Engineer: The target is a helix-turn-helix DNA binding domain protein from Caudoviricetes: MTKKAKSIQAERDTSTSKLQQKTLRNAYRHGMTWDDDEVSLLVNGIQKDQTTFEMAMALGRSYYSVQGARAHVRFAMDHINVIRKAAK

The starting nanobody, numbered sequentially along the chain like the target: QVQLVETGGGLVQAGGSLRLSCAASGRTFSLYRIAWFRQAPGTEREFVALIDREGDTDYADSVKGRFVISRDNDKNMAYLQMNSLKSEDTAIYYCGAGYGRGKEYGDNEGVYPYWGQGTQVTVSS

Structure prediction before any mutation:
Amino acid sequence: MTKKAKSIQAERDTSTSKLQQKTLRNAYRHGMTWDDDEVSLLVNGIQKDQTTFEMAMALGRSYYSVQGARAHVRFAMDHINVIRKAAK
Amino acid sequence: QVQLVETGGGLVQAGGSLRLSCAASGRTFSLYRIAWFRQAPGTEREFVALIDREGDTDYADSVKGRFVISRDNDKNMAYLQMNSLKSEDTAIYYCGAGYGRGKEYGDNEGVYPYWGQGTQVTVSS
């Protein structure tokens, strides 16, 4: 009997520590440098309201790694004008 | 990163067969779970089948027994053999690649960051 794939929506009430454990089993990219392609996928996921868990599974990274990356992107976007001026 | 290209779509009479191919570029193809999804006009993209890194498969109930997914890691190819086609199988078929393990969350399009452009399958009566 083939088991049905579990819905990702069922995980919205799961604790973050458990989500971290689940995503670590899948984190083939763990410890690897984020390339531009991955950053683009991260930004697109934020814009499409994908959850941190969904993005972690999609990117092959841990829940905490994606959570941190999302926070960094939001910080940069909130301060983009200041950052752009300082970088010039 | 991986690029995916679907081929093999076309017109077929109900009861007929088609074989779709998903060609992947990149030496990491063997690390990806591959899935087929389909989308008919006016509907959401629908899970069809997946095959994981180890060759284990899962299917939507609507295609079980009629469709067979397979992969050839040496050729960087995945395939969807579609038999006993019905008019309700008419759709654009997309292959996706992601890092998921086994069948977990494999029916969720959001866990596949890489997609092909799609190939049209039309089943006529």

Analyst: All structures and binding outcomes here are computed, not measured.

Engineer: Would R53→K, in the binder's CDR2, hurt binding?

Analyst: No, likely no real effect. Arginine hydrogen-bonds to and rests against target Y28, while lysine only grazes it, so that contact seems dispensable here. We keep the starting design.

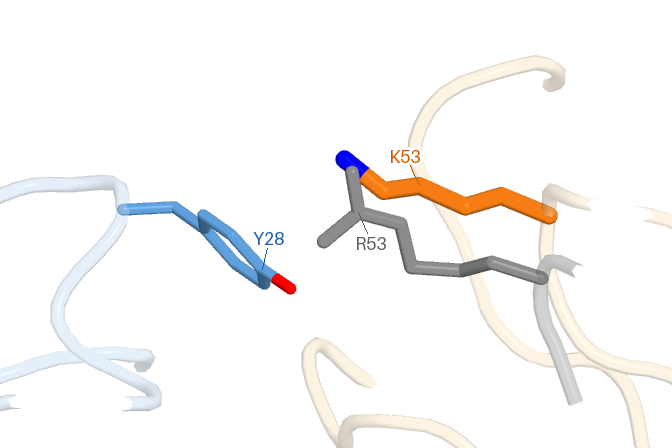
R53→K beside target Y28, with the old side chain gray, the new one orange and target residues blue. Dashes in these pictures mark polar contacts in a single prediction; the description keeps to bonds found in a majority of the models.

Engineer: After Y99→D, in CDR3, does the binder attach better?

Analyst: No, it is predicted to attach far less well. Tyrosine lies against target Y28, R29, L59 and G60, its backbone bonding to N26. With aspartate, no reliable placement emerges; a small, charged group probably cannot replace that broad ring.

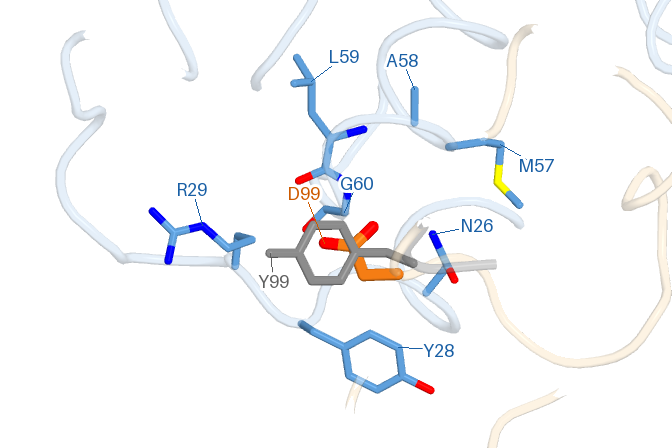
Y99→D overlaid on the earlier pose, with target N26, Y28, R29 and M57 to G60.

Engineer: Does the V111→K variant hold on more tightly?

Analyst: Seemingly not; its predicted grip loosens sharply, and its position becomes uncertain. This CDR3 valine only brushes target I8, M57 and A58, but those nonpolar neighbors may not tolerate a long, charged chain.

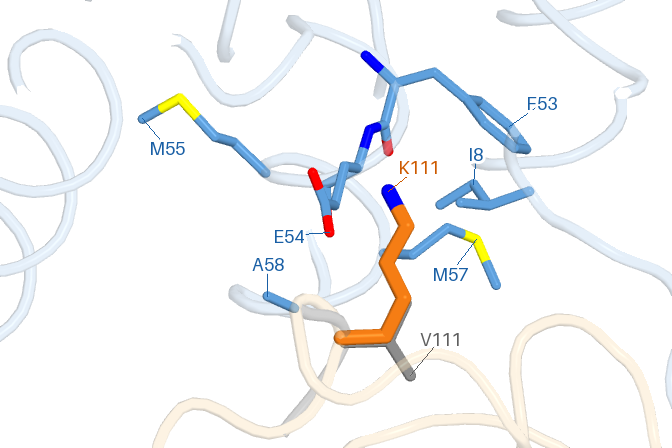
V111→K overlaid on the earlier pose, near target I8, E54, M57 and A58.

Engineer: How does R101→Y/G110→W, both in CDR3, stack up against the current lead?

Analyst: Roughly level in predicted binding, so neither stays. Position 101 keeps its backbone bond to target N26 but loses its bond to R25. Tryptophan trades glycine's backbone bond to target Q50 for packing on E54 and M57. The binder shifts, and its Y105 meets target K22 while losing contacts with S7, I8 and E11. Gains and losses may cancel.

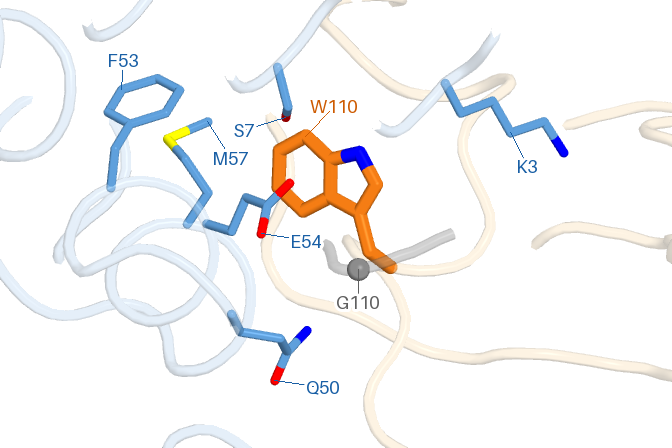
G110→W among target residues including Q50, E54 and M57.

Engineer: Would N108→S/P113→A, in the same loop, hurt?

Analyst: No, it should help, actually, and this becomes the current lead. Serine keeps asparagine's contact with target I8 and adds a hydrogen bond to E54. Alanine keeps proline's contact with target A58 but leaves L41. Binder Y99 swaps its bond to target N26 for a backbone-to-backbone bond with M57, binder V111 meets target E54, and binder Y114 loses its bond to target D37. Smaller residues may let the loop reseat, though neither mutation gets sole credit.

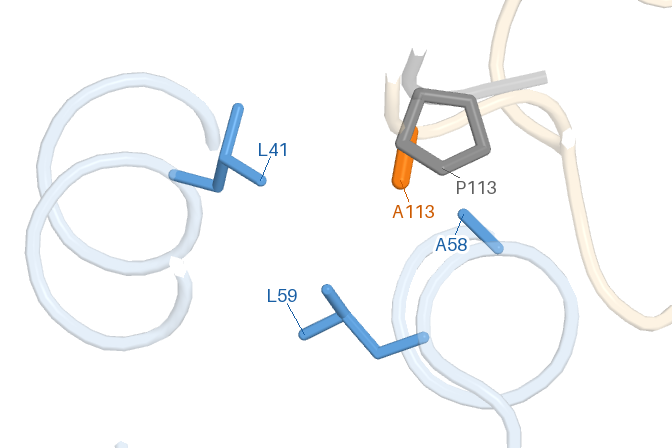
P113→A beside target L41, A58 and L59.

Engineer: With R101→S/A113→P, does it attach better than before?

Analyst: No, less well by prediction. Serine removes a positive charge near target R25 and bonds to N26 and Y28, while proline regains L41. But binder Y99 loses its backbone bond to target M57, and binder V111 leaves target E54. The earlier reseating seems partly undone.

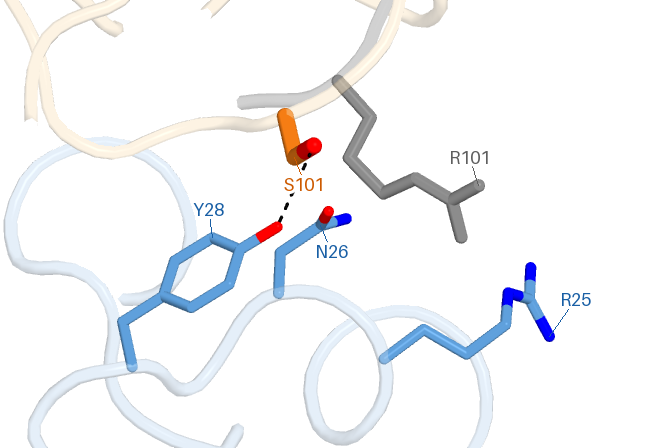
R101→S beside target R25, N26 and Y28.

Engineer: Does R27→A/G98→D hold on more tightly?

Analyst: Seemingly not; the modelled grip is far looser, with no dependable pose. R27, in CDR1, forms salt bridges with target D35, D37 and E38, which alanine cannot. G98, in CDR3, skims target A58, where aspartate adds bulk and charge. Either could be responsible.

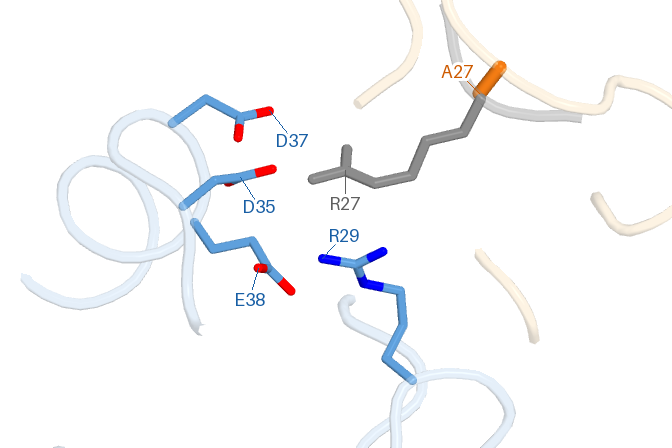
R27→A overlaid on the earlier pose, with target R29, D35, D37 and E38.

Engineer: How does A113→T compare with the current lead?

Analyst: Far behind it in predicted binding. Alanine sits against target A58, and with threonine the binder finds no convincing position. Since even proline fits there, threonine's branching or hydroxyl may be the problem, rather than size alone.

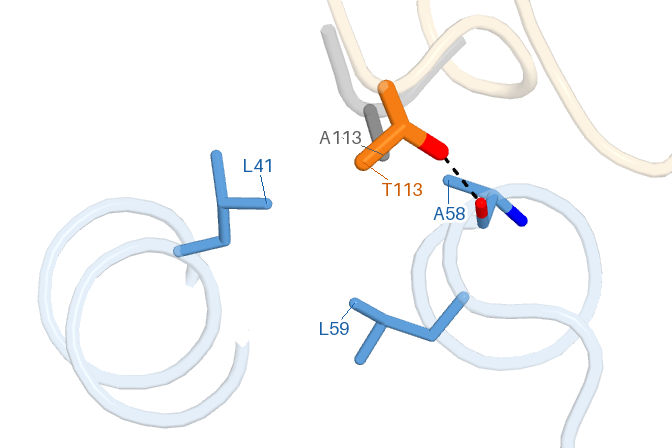
A113→T beside target L41, A58 and L59.

Engineer: Would R27→K/Y112→N hurt?

Analyst: Yes, it's predicted to hurt badly, leaving the pose unresolved. Lysine keeps the charge facing target D35, D37 and E38, but lacks arginine's forked hydrogen-bonding tip. Binder Y112 hardly reaches target A58, though it might support CDR3's shape. This step cannot separate the two.

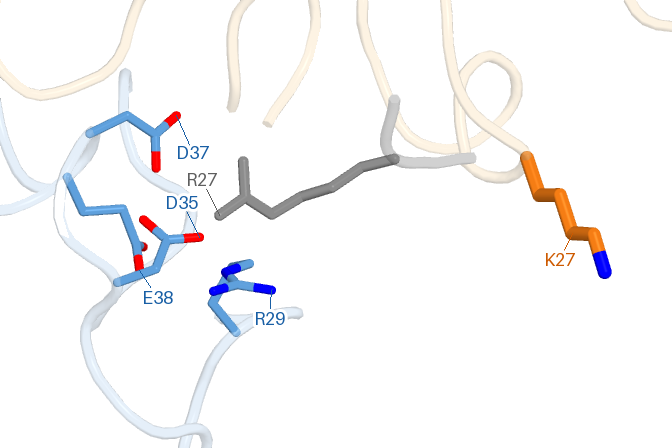
R27→K overlaid on the earlier pose, with target R29, D35, D37 and E38.

Engineer: Does Y99→W/V111→P make it attach better?

Analyst: No, predicted attachment is much weaker, and no trustworthy placement appears. Tryptophan may overfill tyrosine's site by target Y28, R29, L59 and G60. Proline may distort the loop where valine meets target E54 and M57.

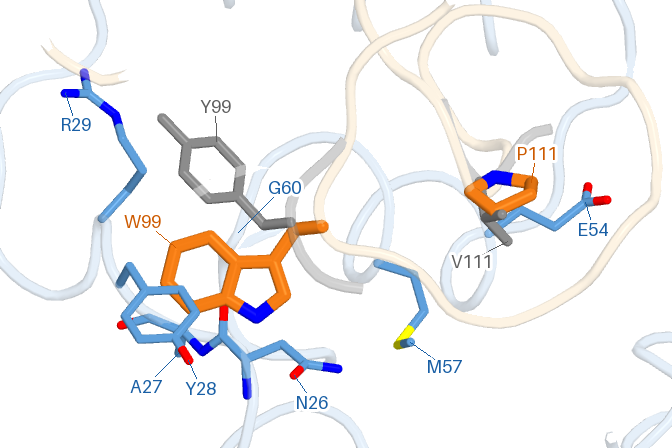
Y99→W/V111→P overlaid on the earlier pose, with target N26 to R29, E54, M57 and G60.

Engineer: Does S108→L/Y114→N hold on more tightly?

Analyst: Seemingly not; the computed grip weakens greatly, without a settled pose. Leucine cannot make serine's hydrogen bond to target E54, and asparagine lacks the ring that binder Y114 lays against target L41. Both losses could contribute.

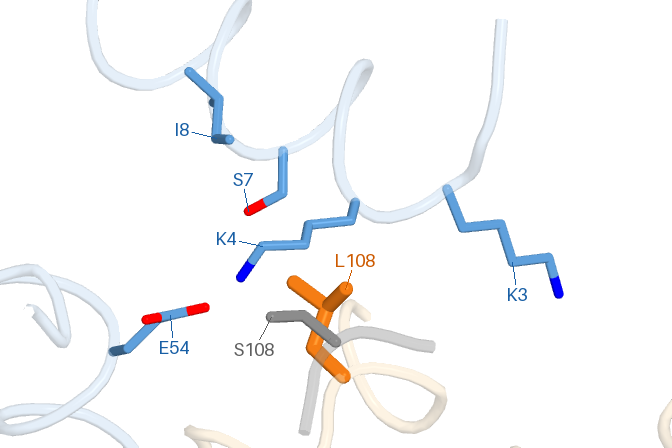
S108→L near target K3, K4, S7, I8 and E54.

Engineer: Where does V111→K/Y112→L stand against the current lead?

Analyst: Far behind it, by prediction, and its placement is unclear. Lysine replaces the valine touching target E54 and M57. That mutation alone was costly in the starting design, so we learn little about leucine at 112, where tyrosine just brushes target A58.

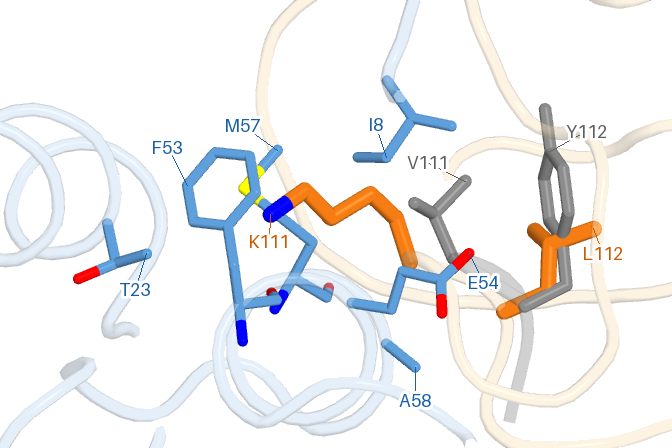
V111→K/Y112→L overlaid on the earlier pose, near target residues including E54, M57 and A58.

Engineer: Would A113→P/Y114→V hurt?

Analyst: Yes, it's predicted to hurt. Proline adds contact with target L41, but valine loses tyrosine's hold on that residue. The bonds from binder Y99 to target M57 and binder S108 to target E54 also disappear, suggesting an effect along the loop.

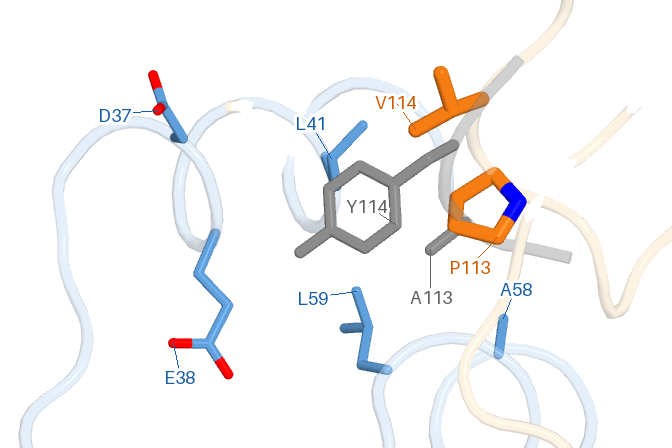
A113→P/Y114→V with target D37, E38, L41, A58 and L59.

Engineer: After E104→Y, in CDR3, does it attach better?

Analyst: No, it is expected to attach less well. Glutamate forms a salt bridge with target R25, whereas tyrosine merely grazes M57. Binder Y114 regains its bond to target D37, but that apparently cannot offset losing an acid near positive residues.

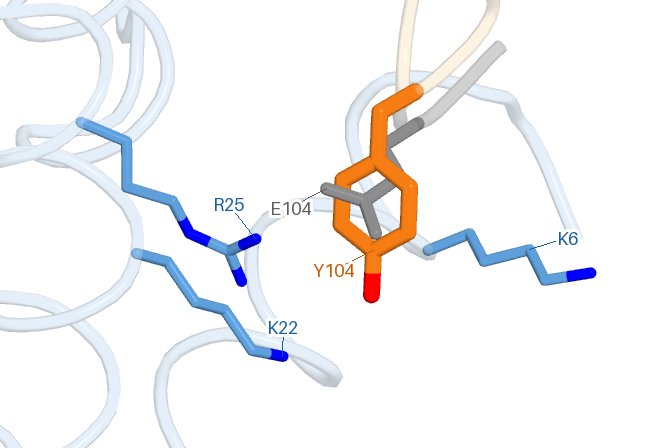
E104→Y near target K6, K22 and R25.

Engineer: Does Y114→L hold on more tightly?

Analyst: Seemingly not; its predicted grip loosens. Leucine scarcely reaches target L41, where tyrosine packs. Binder Y99 bonds to target N26 instead of M57, and binder S108 and V111 lose target E54. Being hydrophobic seems insufficient; the ring may help position the loop.

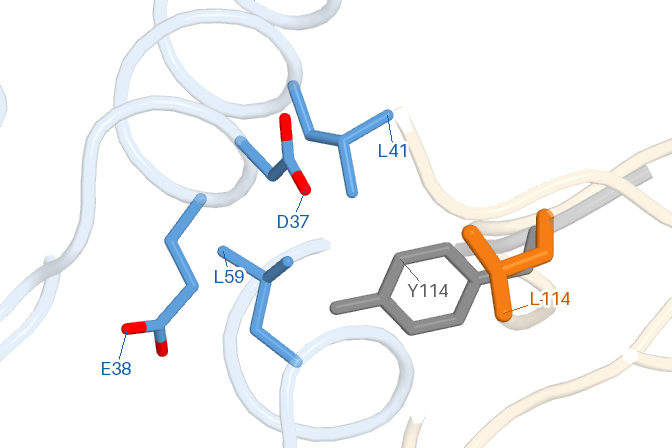
Y114→L with target D37, E38, L41 and L59.

Engineer: How does Y59→N/R101→S stack up?

Analyst: Ahead in predicted binding, so it becomes the current lead. Neither residue at CDR2 position 59 makes lasting target contact. Serine removes arginine's like charge beside target R25 and hydrogen-bonds to N26. Binder R53 also bonds to target N26, and binder G100 gains a backbone bond with target M57. Serine is the plausible contributor, and its earlier setback may reflect the accompanying proline, but it is never seen alone.

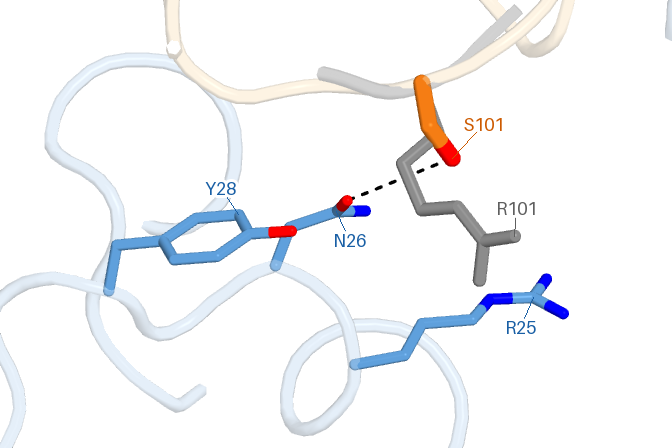
R101→S with target R25, N26 and Y28.

Engineer: Would E104→D hurt?

Analyst: No, it should help, and we keep it. The shorter acid gives up the salt bridge with target R25, instead resting against K6 and hydrogen-bonding to its backbone. Binder R27 loses contact with target R29, a like charge, and its bridge to D35. Given tyrosine's result, a compact acid seems to matter more than that particular R25 bridge.

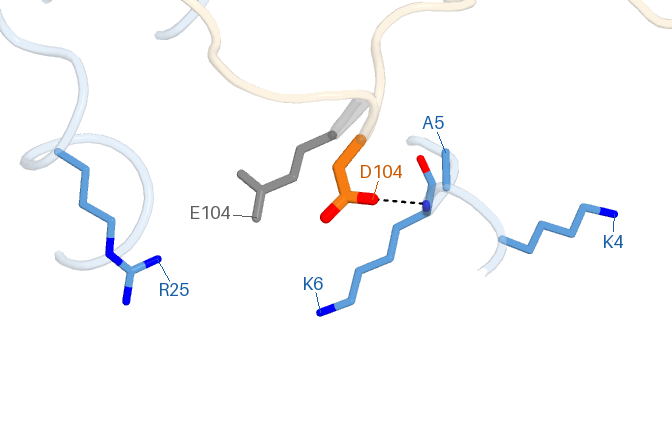
E104→D with target K4, A5, K6 and R25.

Engineer: Which design comes out best overall?

Analyst: The one carrying Y59→N/R101→S/E104→D/N108→S/P113→A, with a confidently modelled interface and far better predicted binding than the start: QVQLVETGGGLVQAGGSLRLSCAASGRTFSLYRIAWFRQAPGTEREFVALIDREGDTDNADSVKGRFVISRDNDKNMAYLQMNSLKSEDTAIYYCGAGYGSGKDYGDSEGVYAYWGQGTQVTVSS

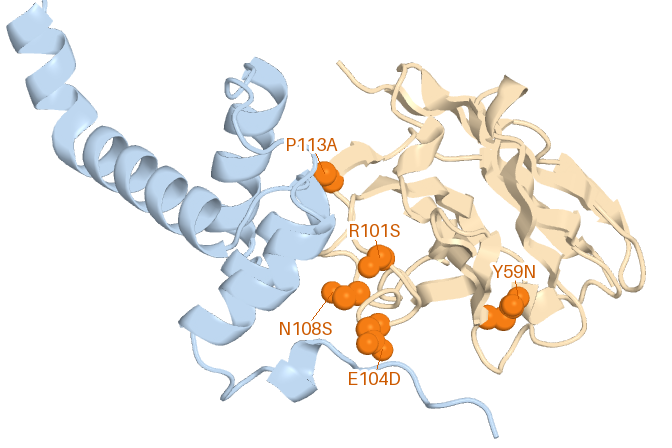
The final complex, with the target pale blue, the binder pale orange and changed side chains as orange spheres.

Engineer: What does this target want from a binder?

Analyst: The predictions favor an interface carried by CDR3. They favor tyrosine at binder 99 against target Y28, R29, L59 and G60, with backbone bonds from binder 99 and 100 to target M57. Tyrosine also suits 114, against target L41. Binder Y105, never varied, covers target K6 to I8, E11, F53 and M57.

Around those rings, the favored design has short polar residues: serine at 101 for target N26, aspartate at 104 for target K6, and serine at 108 for target E54. Compact nonpolar residues suit the target's E54 to A58 stretch, with valine at binder 111 and alanine at 113.

The predictions disfavor aspartate at 99, tyrosine at 104, lysine at 111, threonine at 113 and smaller residues at 114. Binder R27, G98 and Y112 are safest kept, though they change only in paired mutations.